Interviewer: The target is a DUF6265 domain-containing protein from Bacteroidota: MKYIWIIFILIAGNSVSTYAQDTVKKGSFKDISFIEGNWKASMPEGRIIEAVWLAPAEDSMLGMMRMMNGKKTDLYEILAYELTEKGLVSLVKHFKPGLLGQEEINNPNQYLFVEAGKNYAIFQNISGDLRILYEKRSMGKFAIARGNQENGKWIFKDLFVFNKE

The starting nanobody, numbered sequentially like the target, is: QVQLQESGGGLVQAGGSLRLSCAASGSTFSILTMGWYRQAPGKEREFVAGILGERFTNYADSVKGRFTISRDNDTVYLQMNSLKPEDTAVYYCAADKFIDMDDFSGDAYWGQGTQVTVSS

Designer: All structures here, and all effects on binding, are computed rather than measured.

Interviewer: The first trial pairs R55F in CDR2 with G106K in CDR3. What do they replace?

Designer: Binder R55 lies against target N69 and D74, forming a salt bridge with the latter, while G106 has no steady contact. The predicted effect is positive, and this becomes the current lead. F55 gives up the salt bridge, keeps the backbone hydrogen bonds to N69 and D74, and reaches target K72. Binder L32 also meets target L75, while K106 finds no lasting partner. Neither change can be credited alone.

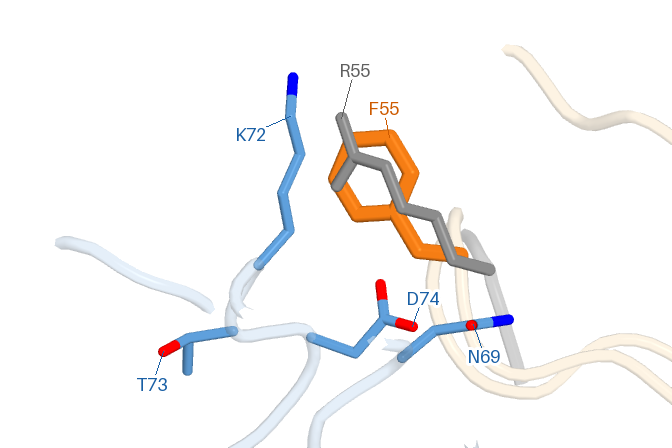
R55F beside target N69, K72, T73 and D74, with the old side chain gray, the new one orange and target residues blue. Each close-up shows one of several predicted models, with close polar atoms joined by dashes; the text goes by what most predictions agree on, which may be fewer bonds.

Interviewer: What about S30G, in CDR1?

Designer: The serine only grazes target Q102. Removing its side chain has a positive predicted effect, so G30 joins the current lead. Glycine grazes Q102 too, and binder L32 loses target L75, so the contacts don't explain the gain. Glycine may let the loop bend more comfortably.

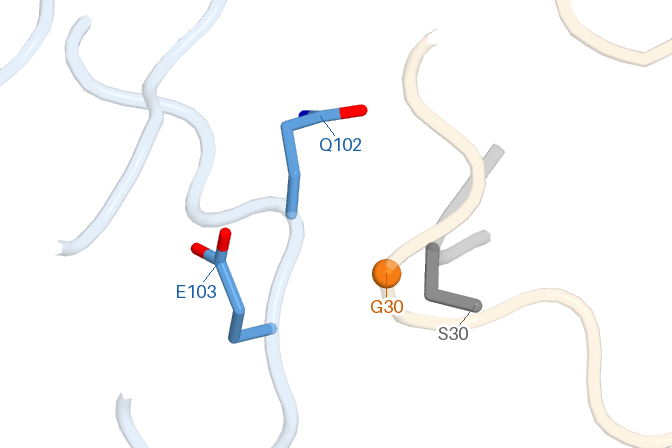
S30G with target Q102 and E103.

Interviewer: How do F29S and F55R fare together?

Designer: F29, in CDR1, rests along target Q102, E103 and E104, and F55 lies against target D74. The predicted effect is neutral, and neither is kept. S29 touches only E104, but adds a hydrogen bond to it. R55 regains its salt bridge to D74 and bonds to the backbone of target T73. New polar contacts may offset the lost aromatic surface, though the two changes can't be separated.

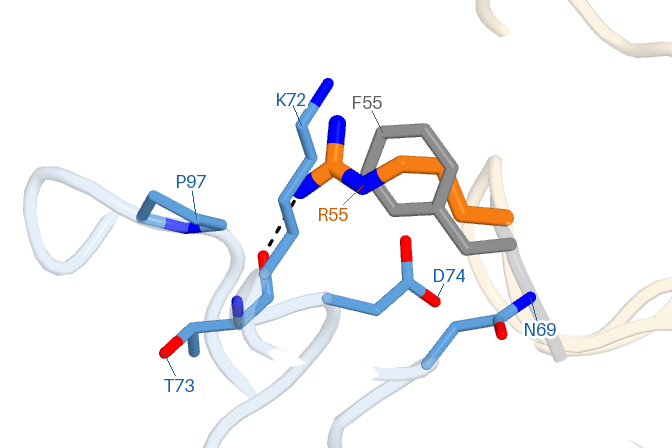
F55R among target N69, K72, T73, D74 and P97.

Interviewer: What happens with F98Y, in CDR3?

Designer: F98 nestles among target L130, I132, R146 and L159. The predicted effect is strongly negative, so phenylalanine stays. Tyrosine holds on to only L130 of that group and meets target Y111 instead. A hydroxyl is costly to bury without a hydrogen-bond partner, so it probably displaces the ring from this largely hydrophobic patch.

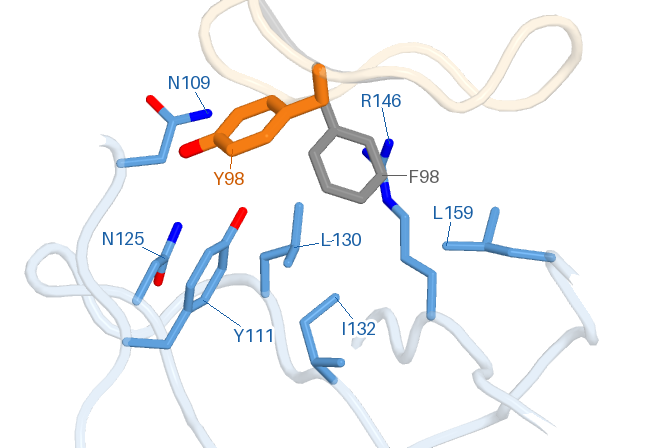
F98Y with target Y111, L130, I132, R146 and L159.

Interviewer: And L32S, back in CDR1?

Designer: The leucine leans on target H94 and Q102. Here the predicted effect is negative by a wide margin, and L32 remains. Serine makes no steady contact, and binder F98 loses target L159 as well. A small polar group apparently can't fill the space, and the disturbance seems to reach CDR3.

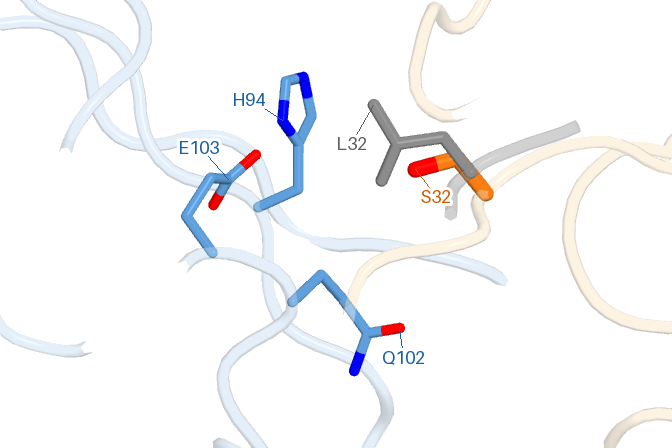
L32S near target H94, Q102 and E103.

Interviewer: What does D100W do in CDR3?

Designer: D100 touches target R146 and L159 and forms salt bridges with R146 and K157. The change has a large negative predicted effect and is dropped. Tryptophan lies against all of those residues, but the salt bridges are gone. That suggests negative charge matters more than added surface beside these basic side chains.

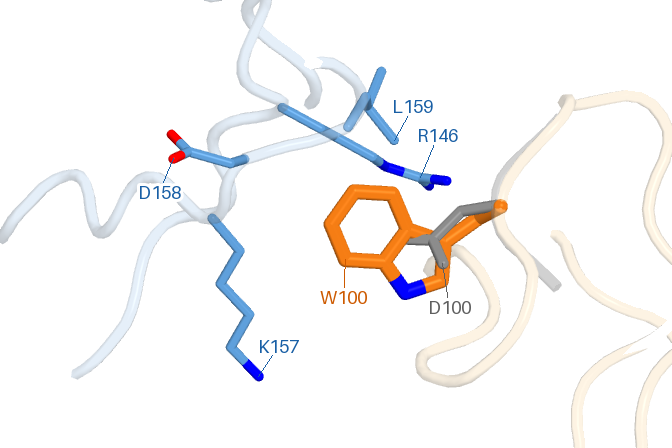
D100W beside target R146, K157, D158 and L159.

Interviewer: And the same substitution nearby, D102W?

Designer: D102 just brushes target K157. The predicted effect is negative, so aspartate is retained. Tryptophan finds no stable partner, and a backbone hydrogen bond from binder F55 switches from target N69 to R47. The cost may come from exposing a large hydrophobic ring or from removing an acid near basic residues.

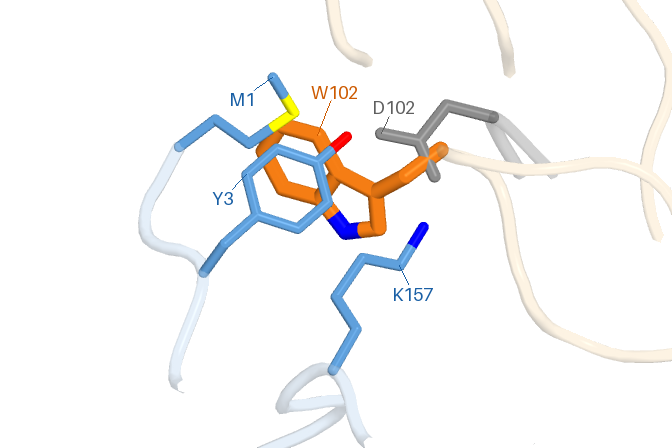
D102W with target M1, Y3 and K157.

Interviewer: Returning to CDR2, what comes of F55S?

Designer: F55 rests on target D74, with backbone hydrogen bonds to D74 and N69. The predicted effect is roughly neutral, leaving the current lead in place. Serine keeps both bonds and adds another to D74. Elsewhere, binder E54 gains a salt bridge to target K96, while L52 loses target L75 and F56 loses its backbone bond to D74. The ring at 55 looks dispensable.

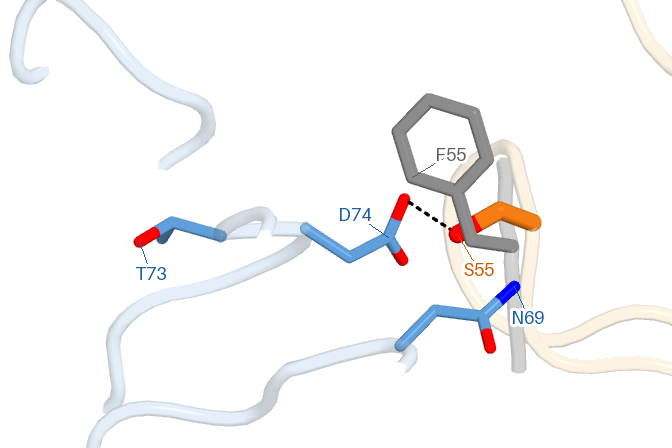
F55S next to target N69, T73 and D74.

Interviewer: How does F55M compare?

Designer: It replaces the same phenylalanine, beside target N69 and D74. Again the predicted effect is neutral, and F55 stays. Methionine touches target K72 and D74, keeping the backbone bond to D74 but not the one to N69. Every residue tried here shares that D74 bond, which may explain the tolerance.

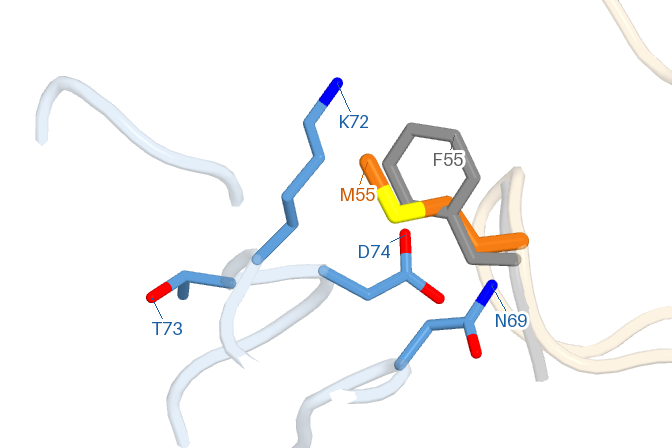
F55M with target N69, K72, T73 and D74.

Interviewer: What about T57G, further along CDR2?

Designer: T57 makes a backbone hydrogen bond to target R47. The change is about neutral in its predicted effect and isn't adopted. Glycine loses the bond and only skims target E45 and N69, so that bond probably contributes little.

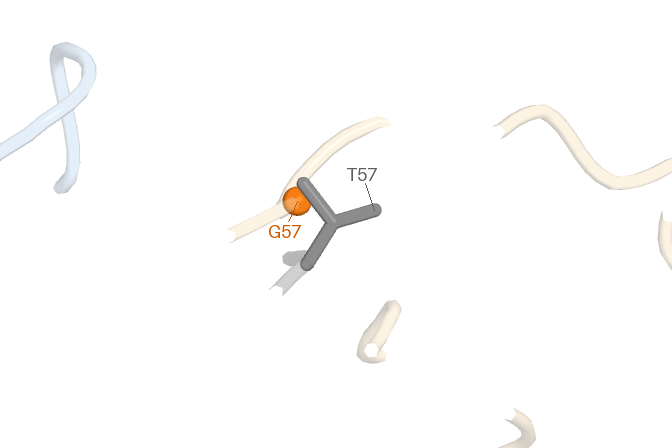
T57G, with no target residue close enough to be drawn.

Interviewer: And G53N, in the same loop?

Designer: G53 hardly reaches target D74. The predicted effect is positive, and N53 enters the current lead. Asparagine fits against target D74 and K96 and makes a backbone hydrogen bond to D74. Meanwhile, binder I99 trades target H94 for M67. A neutral polar side chain plausibly suits this spot, filling space beside both an acid and a base.

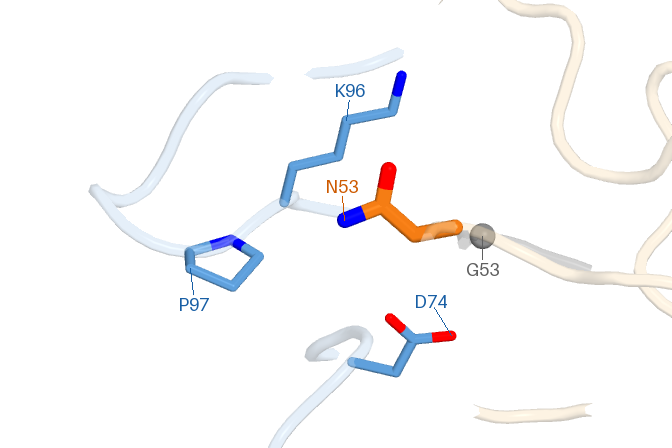
G53N beside target D74, K96 and P97.

Interviewer: What follows from I31E, in CDR1?

Designer: I31 has only a glancing contact with target Q102. The predicted effect is sharply negative, and the change is discarded. The variant can't be placed on the target with confidence, so there are no new contacts to interpret. Isoleucine may support the loop's shape.

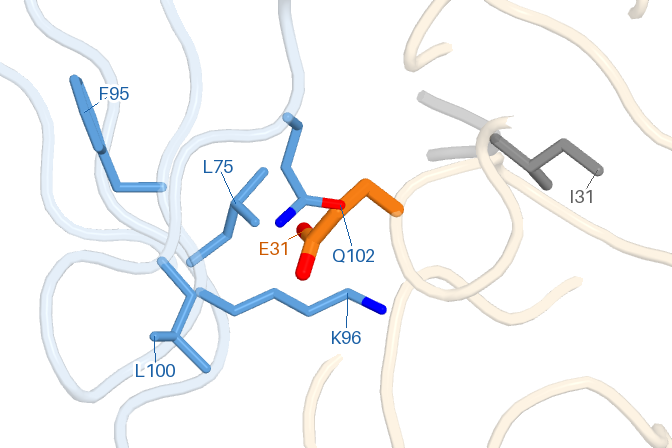
I31E laid onto the earlier design's pose, with target L75, F95, K96, L100 and Q102.

Interviewer: What does F98Y do with N53 present?

Designer: F98 still sits among target L130, I132, R146 and L159. Once more the predicted effect is strongly negative, and F98 is kept. Tyrosine touches only L130. Gains elsewhere, including a salt bridge from binder D102 to target K157, apparently can't make up for the poorer fit of the ring.

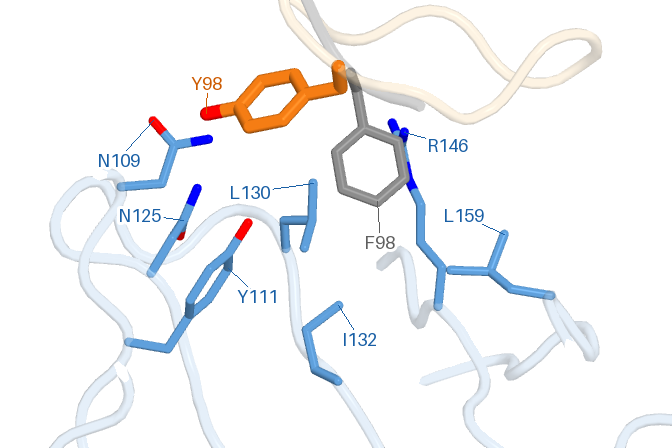
F98Y among target Y111, N125, L130, I132, R146 and L159.

Interviewer: How about M101W, in CDR3?

Designer: The methionine lightly touches target R47. A large negative predicted effect rules the change out. No reliable arrangement of the complex emerges, so the cause is uncertain. A rigid, bulky ring may not fit where a flexible chain does.

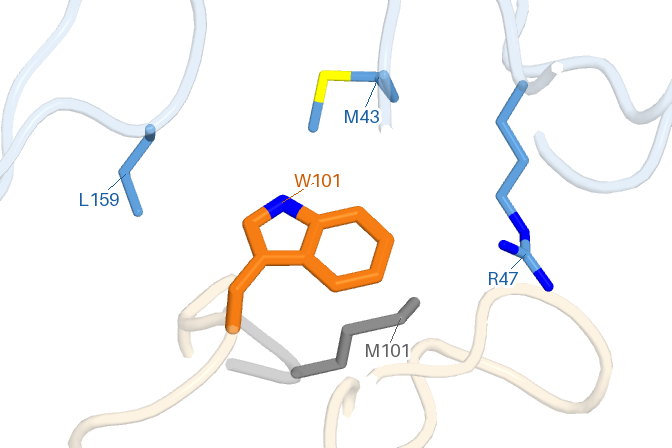
M101W near target M43, R47 and L159.

Interviewer: And I31T, in CDR1?

Designer: The isoleucine, as before, only skims target Q102. The predicted effect is heavily negative, so I31 stays. This variant also lacks a trustworthy placement. Threonine is uncharged and branched like isoleucine, so charge can't account for both results here. Lost hydrophobic bulk is the likelier common cause.

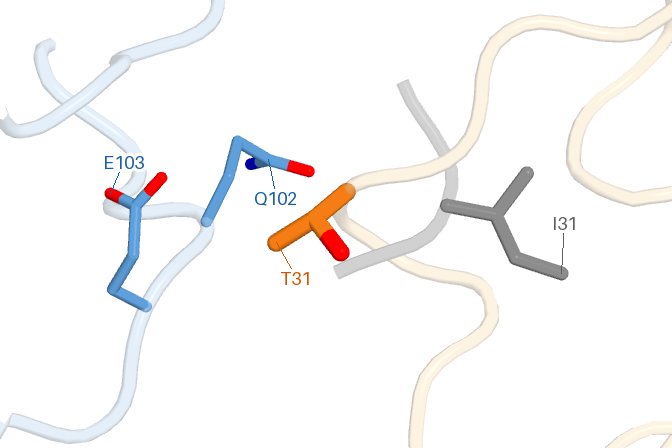
I31T laid onto the earlier design's pose, with target Q102 and E103.

Interviewer: What happens when F29G accompanies F98Y?

Designer: F29 covers target Q102, E103 and E104, while F98 contacts target L130, I132, R146 and L159. Together the changes have a strongly negative predicted effect, and neither is carried forward. G29 scarcely reaches Q102 and E103. Y98 touches target Y111 and L130 and hydrogen-bonds to N125, but loses its other partners. Since F98Y alone is so costly, it could explain the result, leaving the part played by F29G unknown.

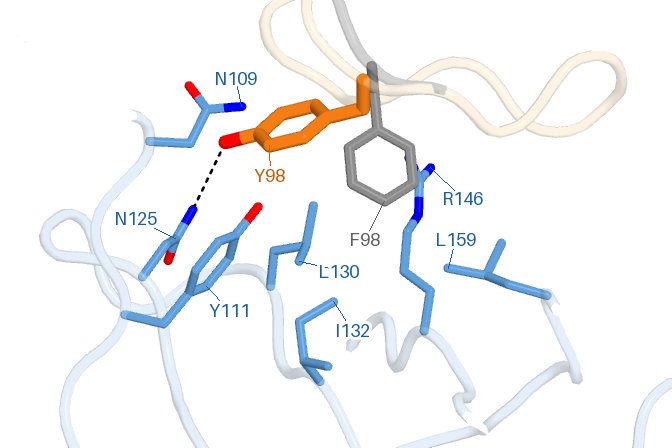
F98Y with target N109, Y111, N125, L130, I132, R146 and L159.

Interviewer: Which design is best overall?

Designer: The one carrying S30G, G53N, R55F and G106K. Against the start, their combined predicted effect is strongly positive, and the interface is modelled with confidence. Its sequence is: QVQLQESGGGLVQAGGSLRLSCAASGSTFGILTMGWYRQAPGKEREFVAGILNEFFTNYADSVKGRFTISRDNDTVYLQMNSLKPEDTAVYYCAADKFIDMDDFSKDAYWGQGTQVTVSS

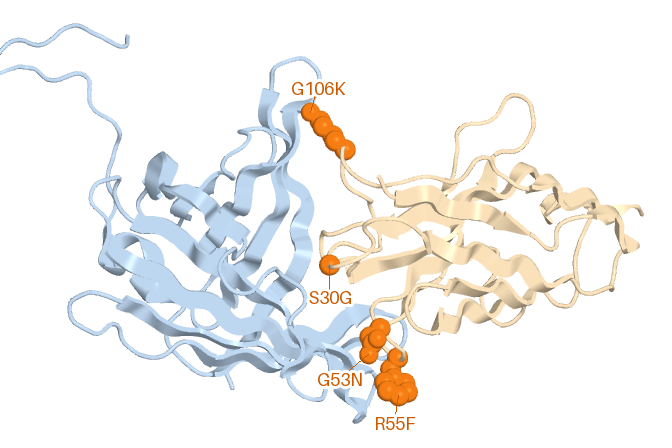
The whole final complex, with the target pale blue, the binder pale orange and side chains that differ from the start as orange spheres.

Interviewer: What does this target want from a binder?

Designer: In CDR3, the predictions favor phenylalanine at 98, against target L130, I132, R146 and L159, and an acid at 100 beside R146. Binder D102 and D103 extend that charge pairing, D102 with target R47 and D103 with R146 and K157.

In CDR2, they favor asparagine at 53 and backbone hydrogen bonds to target D74. Position 55 accepts quite different side chains, and 57 tolerates glycine. Binder F56 lies against target M43, I49, M67 and M68, among others, though no trial tests it.

In CDR1, they favor glycine at 30, isoleucine at 31 and leucine at 32, the last against target H94 and Q102.

They argue against a hydroxyl on the ring at 98, tryptophan at 100 through 102, and polar replacements at 31 or 32. Binder I31 and M101 look worth preserving even though they hardly touch the target.